Side-chain swaps in a nanobody against a bacterial MoaD/ThiS family protein

The surface covered by this nanobody (VHH) spans a strand, an acidic helix and the neighboring loops of a bacterial MoaD/ThiS family protein. Nothing described here has been made or assayed, so all structures and outcomes are computed predictions.

Target sequence: MKVKVRLFGTLGKKFPDHDPLNGFEVEIPKDAGVNDLIDQLDIPKSKIGLVSVQGCMVKADKTLKQGDYIRIYRPIFGG

Starting nanobody: DVQLVESGGGLVQPGGSLRLSCAASESISDKYSMAWYRQGPGEQRELVAVIYSSGRPLYADSVKGRFTISRDNAKNMVYLLMSNLRPEDTAVYYCNRGVFGPWGQGTQVTVSS

Modelled complex:
């Protein structure tokens, strides 16, 4: 299945196909969750603050659906 | 850069089995999720299976219950055991790190009577 991922701040810099305004499309298996997505993106959990799915903040164990729009933010600690 | 080499493809009859291998040039075993993709004639590349850094596997619905992804961390190898093969499984199979990266040449699997 495919989801849209928007990475904020410097998180998106490692992905050439990531558009800062529109994000990029990511293919994940059916029944994959937020933790599975983060693992596939190879982003250290220490660099991730909040995650939203369809505009709602979620826990990392949230299961994703086809066409979900995920936003991933850096921690506000100044990192 | 990490180089990934797919092997183990071939011609097989329907109902048969094959084991694909993905050899990595560097240690990547438990640091990354690894995935198998396939592309049939005139089709878009599609995800087949992922093995996460935790060792948890997930599969596309089209192959669930027939294919098994695994890894051998000591050998820097990822495997795809394909069972009960169907003509629809005919494709070039690619392994890849995570969701992006350069694609290798792949290994051809042909399922034909």
């Amino acid at each position: 299945m495919k989801v849209k991922v928007r990475l904020f701040g410097t998180l998106g810099k490692k992905f050439p196909d990531h558009d800062p305004l529109n994000g990029f499309e990511v293919e994940i298996p059916k029944d994959a969750g937020v933790n599975d997505l983060i693992d596939q993106l190879d982003i250290p959990k220490s660099k991730i603050g909040l995650v939203s799915v369809q505009g709602c903040m979620v826990k990392a164990d949230k299961t994703l659906k086809q066409g979900d729009y995920i936003r991933i933010y850096r921690p506000i600690f100044g990192g | 850069d990490v180089q990934l080499v797919e092997s183990g493809g071939g011609l097989v009859q329907p109902g048969g089995s094959l084991r694909l291998s993905c050899a990595a040039s560097e240690s990547i075993s438990d640091k990354y999720s690894m995935a198998w993709y396939r592309q049939g004639p005139g089709e878009q590349r599609e995800l087949v299976a992922v093995i996460y850094s935790s060792g948890r596997p997930l599969y596309a619905d089209s192959v669930k219950g027939r294919f098994t992804i695994s890894r051998d961390n000591a050998k820097n190898m990822v495997y795809l055991l394909m069972s009960n093969l169907r003509p629809e499984d005919t494709a070039v199979y690619y392994c890849n790190r995570g969701v992006f990266g350069p694609w290798g040449q792949g290994t051809q699997v042909t399922v034909s009577s």

Numbering runs sequentially along each chain and follows no antibody scheme. At the target's helix, the binder's CDR2 residues Tyr52, Ser53 and Arg56 meet Asp36, Asp39 and Gln40, while its CDR1 reaches Gln40 and the adjacent Asp42. The binder's Leu47, Val50 and Leu58 gather around the target's Pro29, and its Asp61 pairs with the target's Lys30. In CDR3, Val99 and Phe100 cover the target's Val26, Phe24 and Phe15. Each step makes its swaps in the running best, initially the starting nanobody, and is compared with it. Swaps always name binder residues.

The first step is Phe100Tyr, at a CDR3 ring that rests against the target's Phe15 and Phe24. The variant scores about level with the running best and is not kept. Tyrosine only grazes Phe15 and Asp17, which suggests that the original ring contacts contribute little.

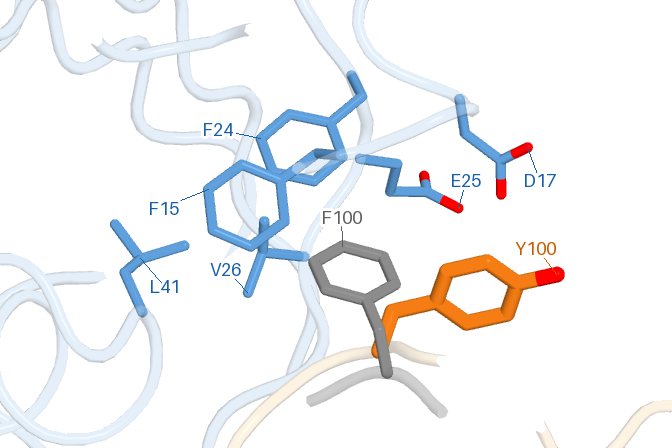
Phe100Tyr near the target's Phe15, Asp17 and Phe24, with the old side chain in gray, the new one in orange and target residues in blue. Here and below, any dashes link polar atoms that lie close in one sampled model; the text goes by what most predictions agree on, which may be fewer bonds.

Ser33Thr + Val50Ala alters a CDR1 serine lying against the target's Gln40 and a CDR2 valine touching Pro29 and Gln40. This pair scores far below the running best, and the binder can no longer be placed reliably. Alanine may leave a cavity and threonine may crowd its neighbors, but the effects cannot be separated here.

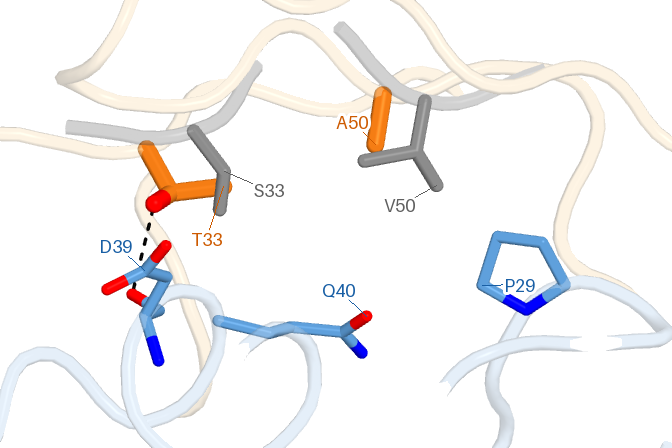
Ser33Thr + Val50Ala with the target's Pro29, Asp39 and Gln40.

Phe100Ile returns to the ring beside the target's Phe15 and Phe24. The design scores much the same as the running best, so phenylalanine stays. Isoleucine retains only the Phe15 contact, and an aromatic side chain therefore seems unnecessary at this position.

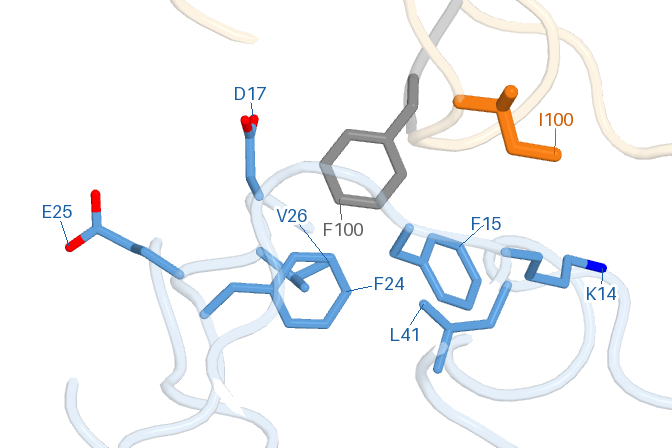
Phe100Ile among the target's Phe15, Asp17, Phe24 and Val26.

Ser53Arg replaces a CDR2 residue that hydrogen-bonds to the target's Asp39 through both backbone and side chain. It scores neither above nor below the running best to any clear degree and is set aside. Arginine keeps the backbone bond, lies against Asp39 and forms a salt bridge with it. The ion pair may simply be an even trade for serine's short hydrogen bond.

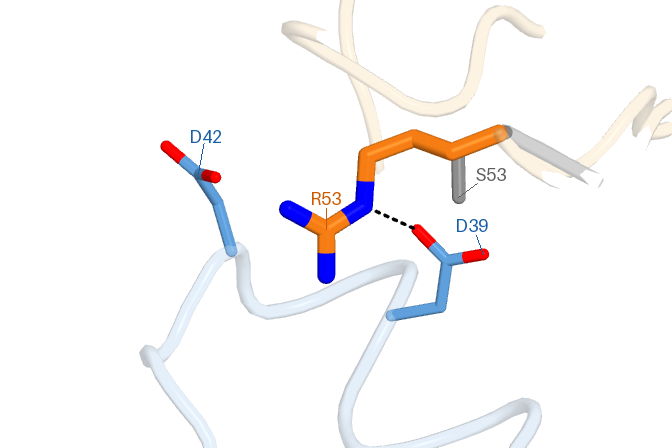
Ser53Arg beside the target's Asp39 and Asp42.

Next comes Tyr32Asn + Tyr52Val. Tyr32, in CDR1, leans on the target's Asp42, while Tyr52 lies across Asp36, Asp39 and Gln40 and hydrogen-bonds to Gln40. The result scores far below the running best, with no dependable binding geometry. Losing Tyr52's broad coverage of the helix is a plausible cause, although both rings disappear together.

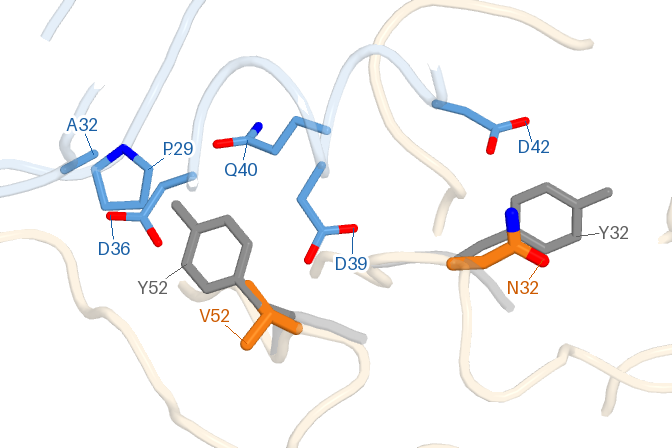
Tyr32Asn + Tyr52Val laid onto the earlier design's pose, near the target's Asp36, Asp39, Gln40 and Asp42.

Ser53Thr + Arg56Lys changes the serine bonded to the target's Asp39 and the CDR2 arginine that forms a salt bridge with Asp36. The pair scores above the running best, and both swaps are carried forward. Threonine preserves the hydrogen bonds and adds close contact with Asp39, while lysine maintains the salt bridge. A snugger fit with the polar links intact could explain the gain, but neither swap can be credited alone.

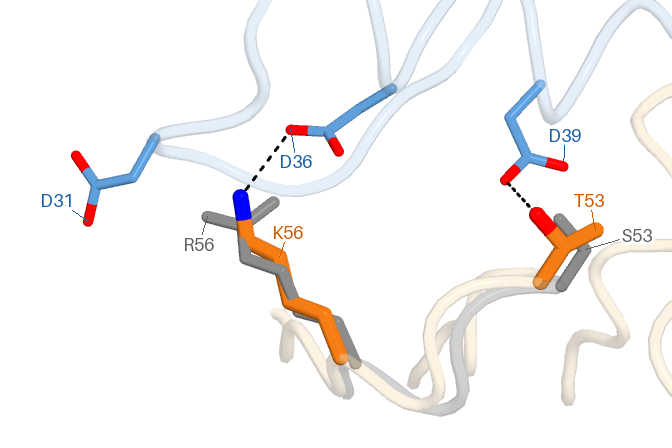
Ser53Thr + Arg56Lys with the target's Asp31, Asp36 and Asp39.

Tyr32Trp + Ser33Asp acts on CDR1, where the tyrosine contacts the target's Asp42 and the serine now just brushes Asp39 and Gln40. The variant scores far below the running best, and its placement is uncertain. A carboxylate near the acidic helix could be repelled, and the larger ring might also fit poorly.

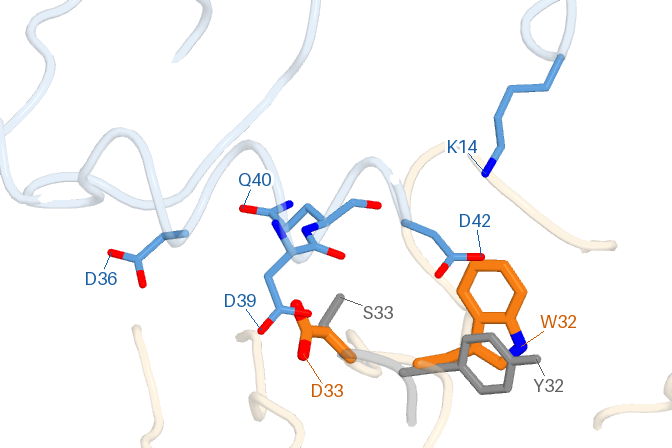
Tyr32Trp + Ser33Asp laid onto the earlier design's pose, near the target's Asp39, Gln40 and Asp42.

In Tyr52Asp + Phe100Trp, the residues replaced are the tyrosine spanning the target's Asp36, Asp39 and Gln40 and the phenylalanine against Phe15 and Phe24. Together the swaps score far below the running best and yield no trustworthy complex. Suspicion falls on the aspartate, which exchanges a broad ring for a negative charge beside acidic residues. Tryptophan's share is unknown.

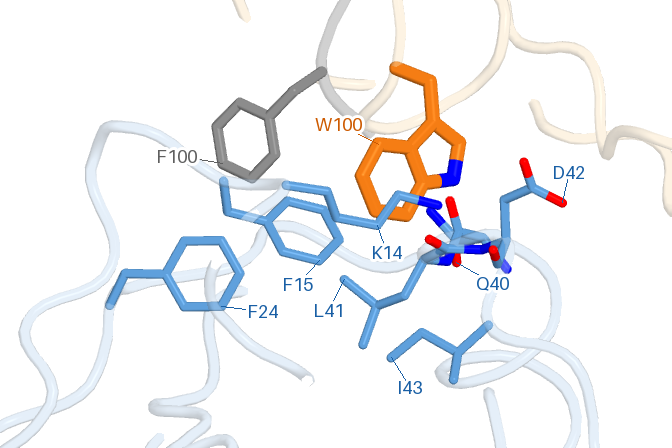
The Phe100Trp swap laid onto the earlier design's pose, near the target's Phe15, Phe24 and Leu41.

Leu58Ile rearranges a CDR2 side chain that sits against the target's Pro29 and Ala32. Despite unchanged size and similar hydrophobicity, it scores far below the running best. No reliable pose remains to show why. Isoleucine branches closer to the backbone, so this patch may depend on leucine's particular shape.

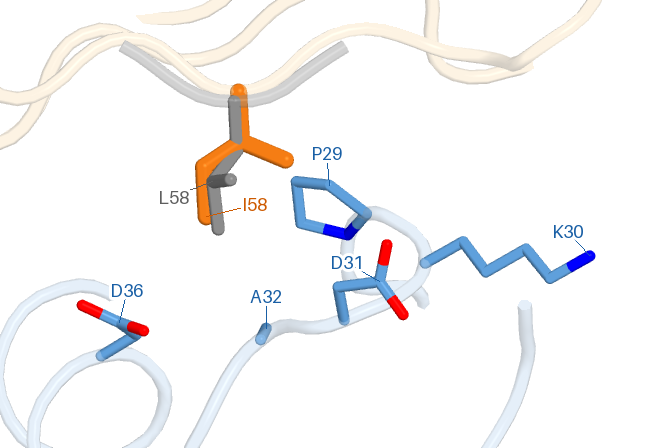
Leu58Ile beside the target's Pro29, Lys30 and Ala32.

Thr53His replaces the threonine that nestles against the target's Asp39 and hydrogen-bonds to it. Histidine scores far below the running best, leaving the binding mode unresolved. Size alone is an unlikely reason, since arginine was tolerated here earlier. A rigid ring may be unable to reach Asp39 as a short hydroxyl group or a flexible chain can.

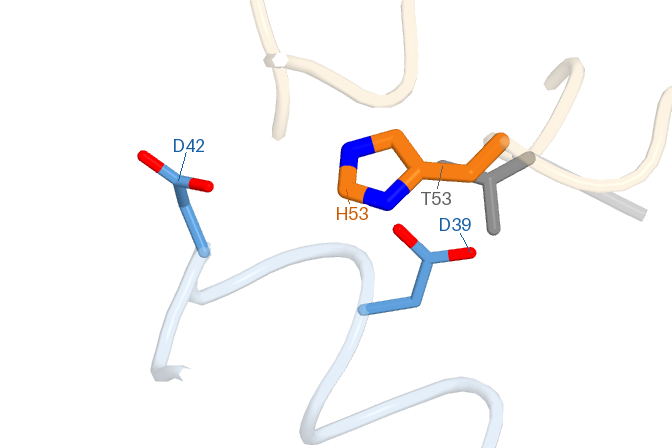
Thr53His beside the target's Asp39 and Asp42.

Tyr32Phe removes the hydroxyl from the ring touching the target's Asp42. This variant scores on a par with the running best, which keeps its tyrosine. Phenylalanine makes the same contact, so the hydroxyl appears dispensable.

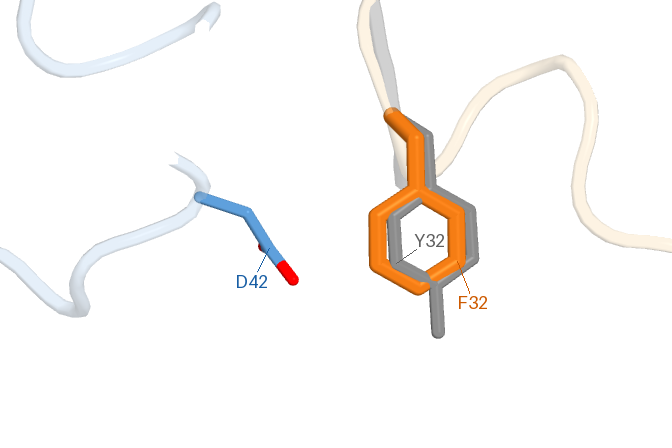
Tyr32Phe beside the target's Asp42.

Ser33Lys + Ser54Asn changes two lightly engaged serines, the first skimming the target's Asp39 and Gln40 and the second, in CDR2, skimming Asp39. The combination scores far below the running best, and the nanobody finds no convincing position. Although lysine's charge complements the helix, its length may not fit at position 33. The asparagine could equally contribute.

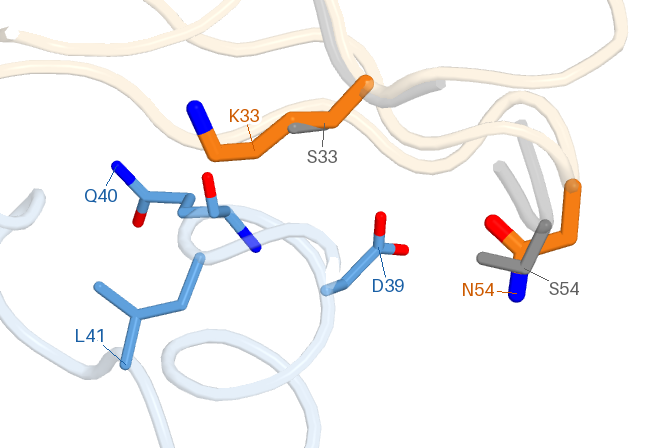
Ser33Lys + Ser54Asn laid onto the earlier design's pose, near the target's Asp39, Gln40 and Leu41.

Phe100Arg puts a positive charge in place of the ring against the target's Phe15 and Phe24. It scores above the running best and is adopted. Arginine lies along Phe24 and Asp17, forms a salt bridge with Asp17 and hydrogen-bonds to the backbone of Glu25. These polar links probably supply what phenylalanine, tyrosine and isoleucine do not, while the long side chain still covers some nonpolar surface.

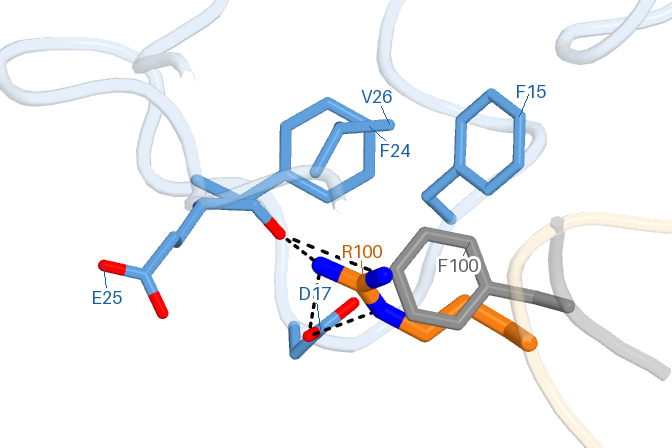
Phe100Arg among the target's Phe15, Asp17, Phe24 and Glu25.

Ser33Thr now appears alone, at the serine in glancing contact with the target's Asp39 and Gln40. The variant scores below the running best and is dropped. Threonine gains a hydrogen bond to the Asp39 backbone and presses against Gln40, but the binder's Tyr32 loses its contact with Asp42. The extra methyl group may shift CDR1 at a cost that exceeds the local gain.

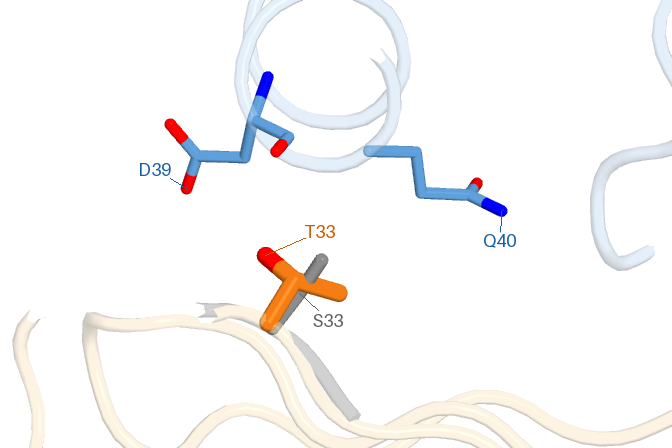
Ser33Thr beside the target's Asp39 and Gln40.

Ser54Tyr enlarges a residue that has no consistent target contact in the running best. The new design scores above the running best and takes its place. Tyrosine lies against the target's Asp39 and hydrogen-bonds to Asp36, and the binder's Lys56 also settles against Asp36. The gain likely comes from extending CDR2's hold on the helix.

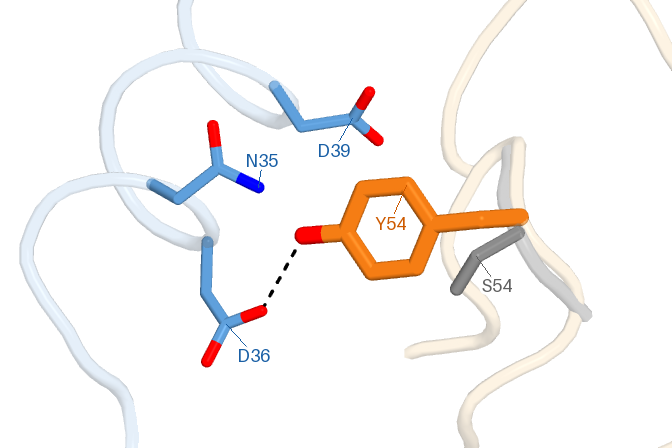
Ser54Tyr with the target's Asn35, Asp36 and Asp39.

Tyr54Phe takes the hydroxyl from that ring, which contacts the target's Asp39 and bonds to Asp36. Phenylalanine scores far below the running best. It still rests on Asp39, but the bond to Asp36 is gone. The hydroxyl thus appears central here, unlike at position 32, perhaps because a bare ring covers acidic groups without offering them a partner.

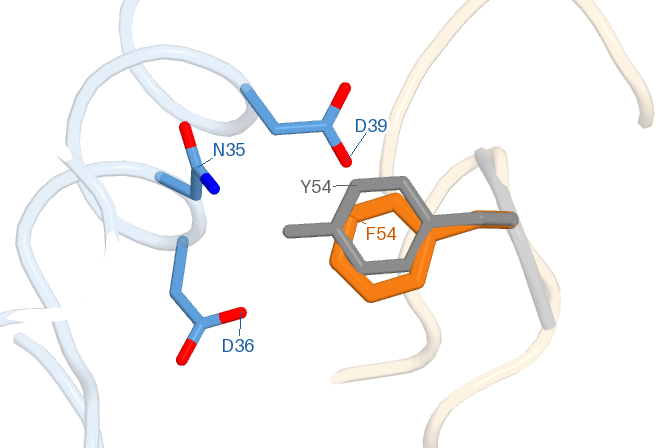
Tyr54Phe with the target's Asn35, Asp36 and Asp39.

Ser33Glu lengthens and charges the serine, which at this stage lies against the target's Gln40. The design scores far below the running best and has no well-defined docking position. Both crowding and repulsion from nearby Asp39 are possible. The poor showing of threonine, and of the pairs containing aspartate or lysine, is consistent with limited room.

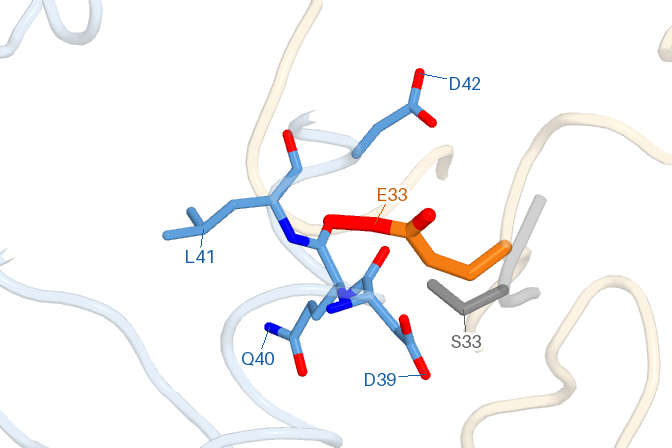
Ser33Glu near the target's Asp39, Gln40 and Asp42.

Val50Ala + Tyr52Leu trims the valine touching the target's Pro29 and Gln40 and replaces the tyrosine that spans the helix and bonds to Gln40. This pair scores far below the running best, again without a credible pose. It probably hollows out the middle of the interface, though neither position is ever changed alone.

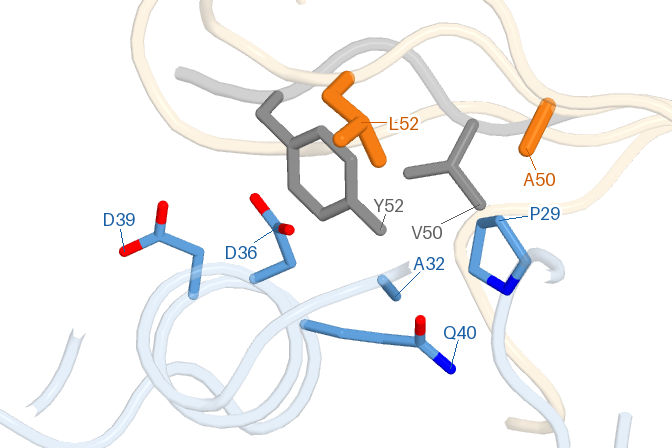
Val50Ala + Tyr52Leu with the target's Pro29, Asp36, Asp39 and Gln40.

The best design overall carries Ser53Thr + Ser54Tyr + Arg56Lys + Phe100Arg. It scores far above the starting nanobody, and its predicted interface is of moderate confidence.

Final nanobody: DVQLVESGGGLVQPGGSLRLSCAASESISDKYSMAWYRQGPGEQRELVAVIYTYGKPLYADSVKGRFTISRDNAKNMVYLLMSNLRPEDTAVYYCNRGVRGPWGQGTQVTVSS

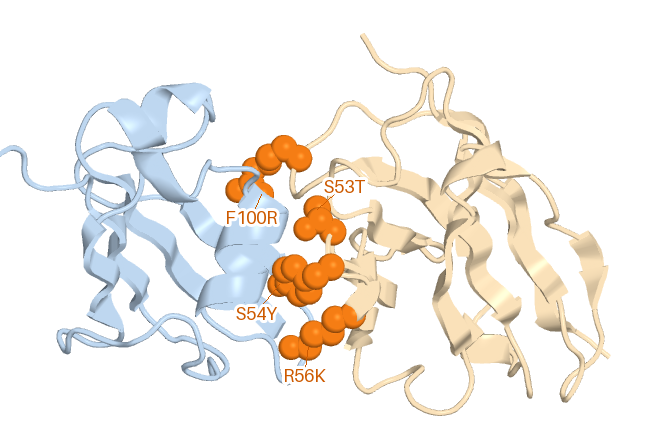
The whole final complex, with the target in pale blue, the binder in pale orange and side chains that differ from the start as orange spheres.

The predictions favor a binder that meets the target's acidic helix with hydrogen-bond donors and positive charge. In CDR2 this means Tyr52 across Asp36, Asp39 and Gln40, Thr53 on Asp39, and Tyr54 and Lys56 on Asp36. The clearest evidence concerns the hydroxyl of Tyr54, whereas threonine and lysine are supported only as a pair. In CDR3, position 100 is best served by arginine, which reaches the target's Asp17 and Glu25 backbone while lying against Phe15 and Phe24.

Around the target's Pro29, the predictions favor retaining the binder's nonpolar Val50 and especially Leu58. In CDR1 they favor a small serine at 33 and accept tyrosine or phenylalanine at 32. The binder's Leu47 and Val99 on the strand, and its salt bridges from Asp61 to Lys30 and from Lys64 to Asp31, belong to the final interface but are never varied. The changes to avoid are anything larger or acidic at 33, histidine at 53, phenylalanine at 54, isoleucine at 58 and, on the evidence of paired swaps only, smaller side chains at 50 or 52.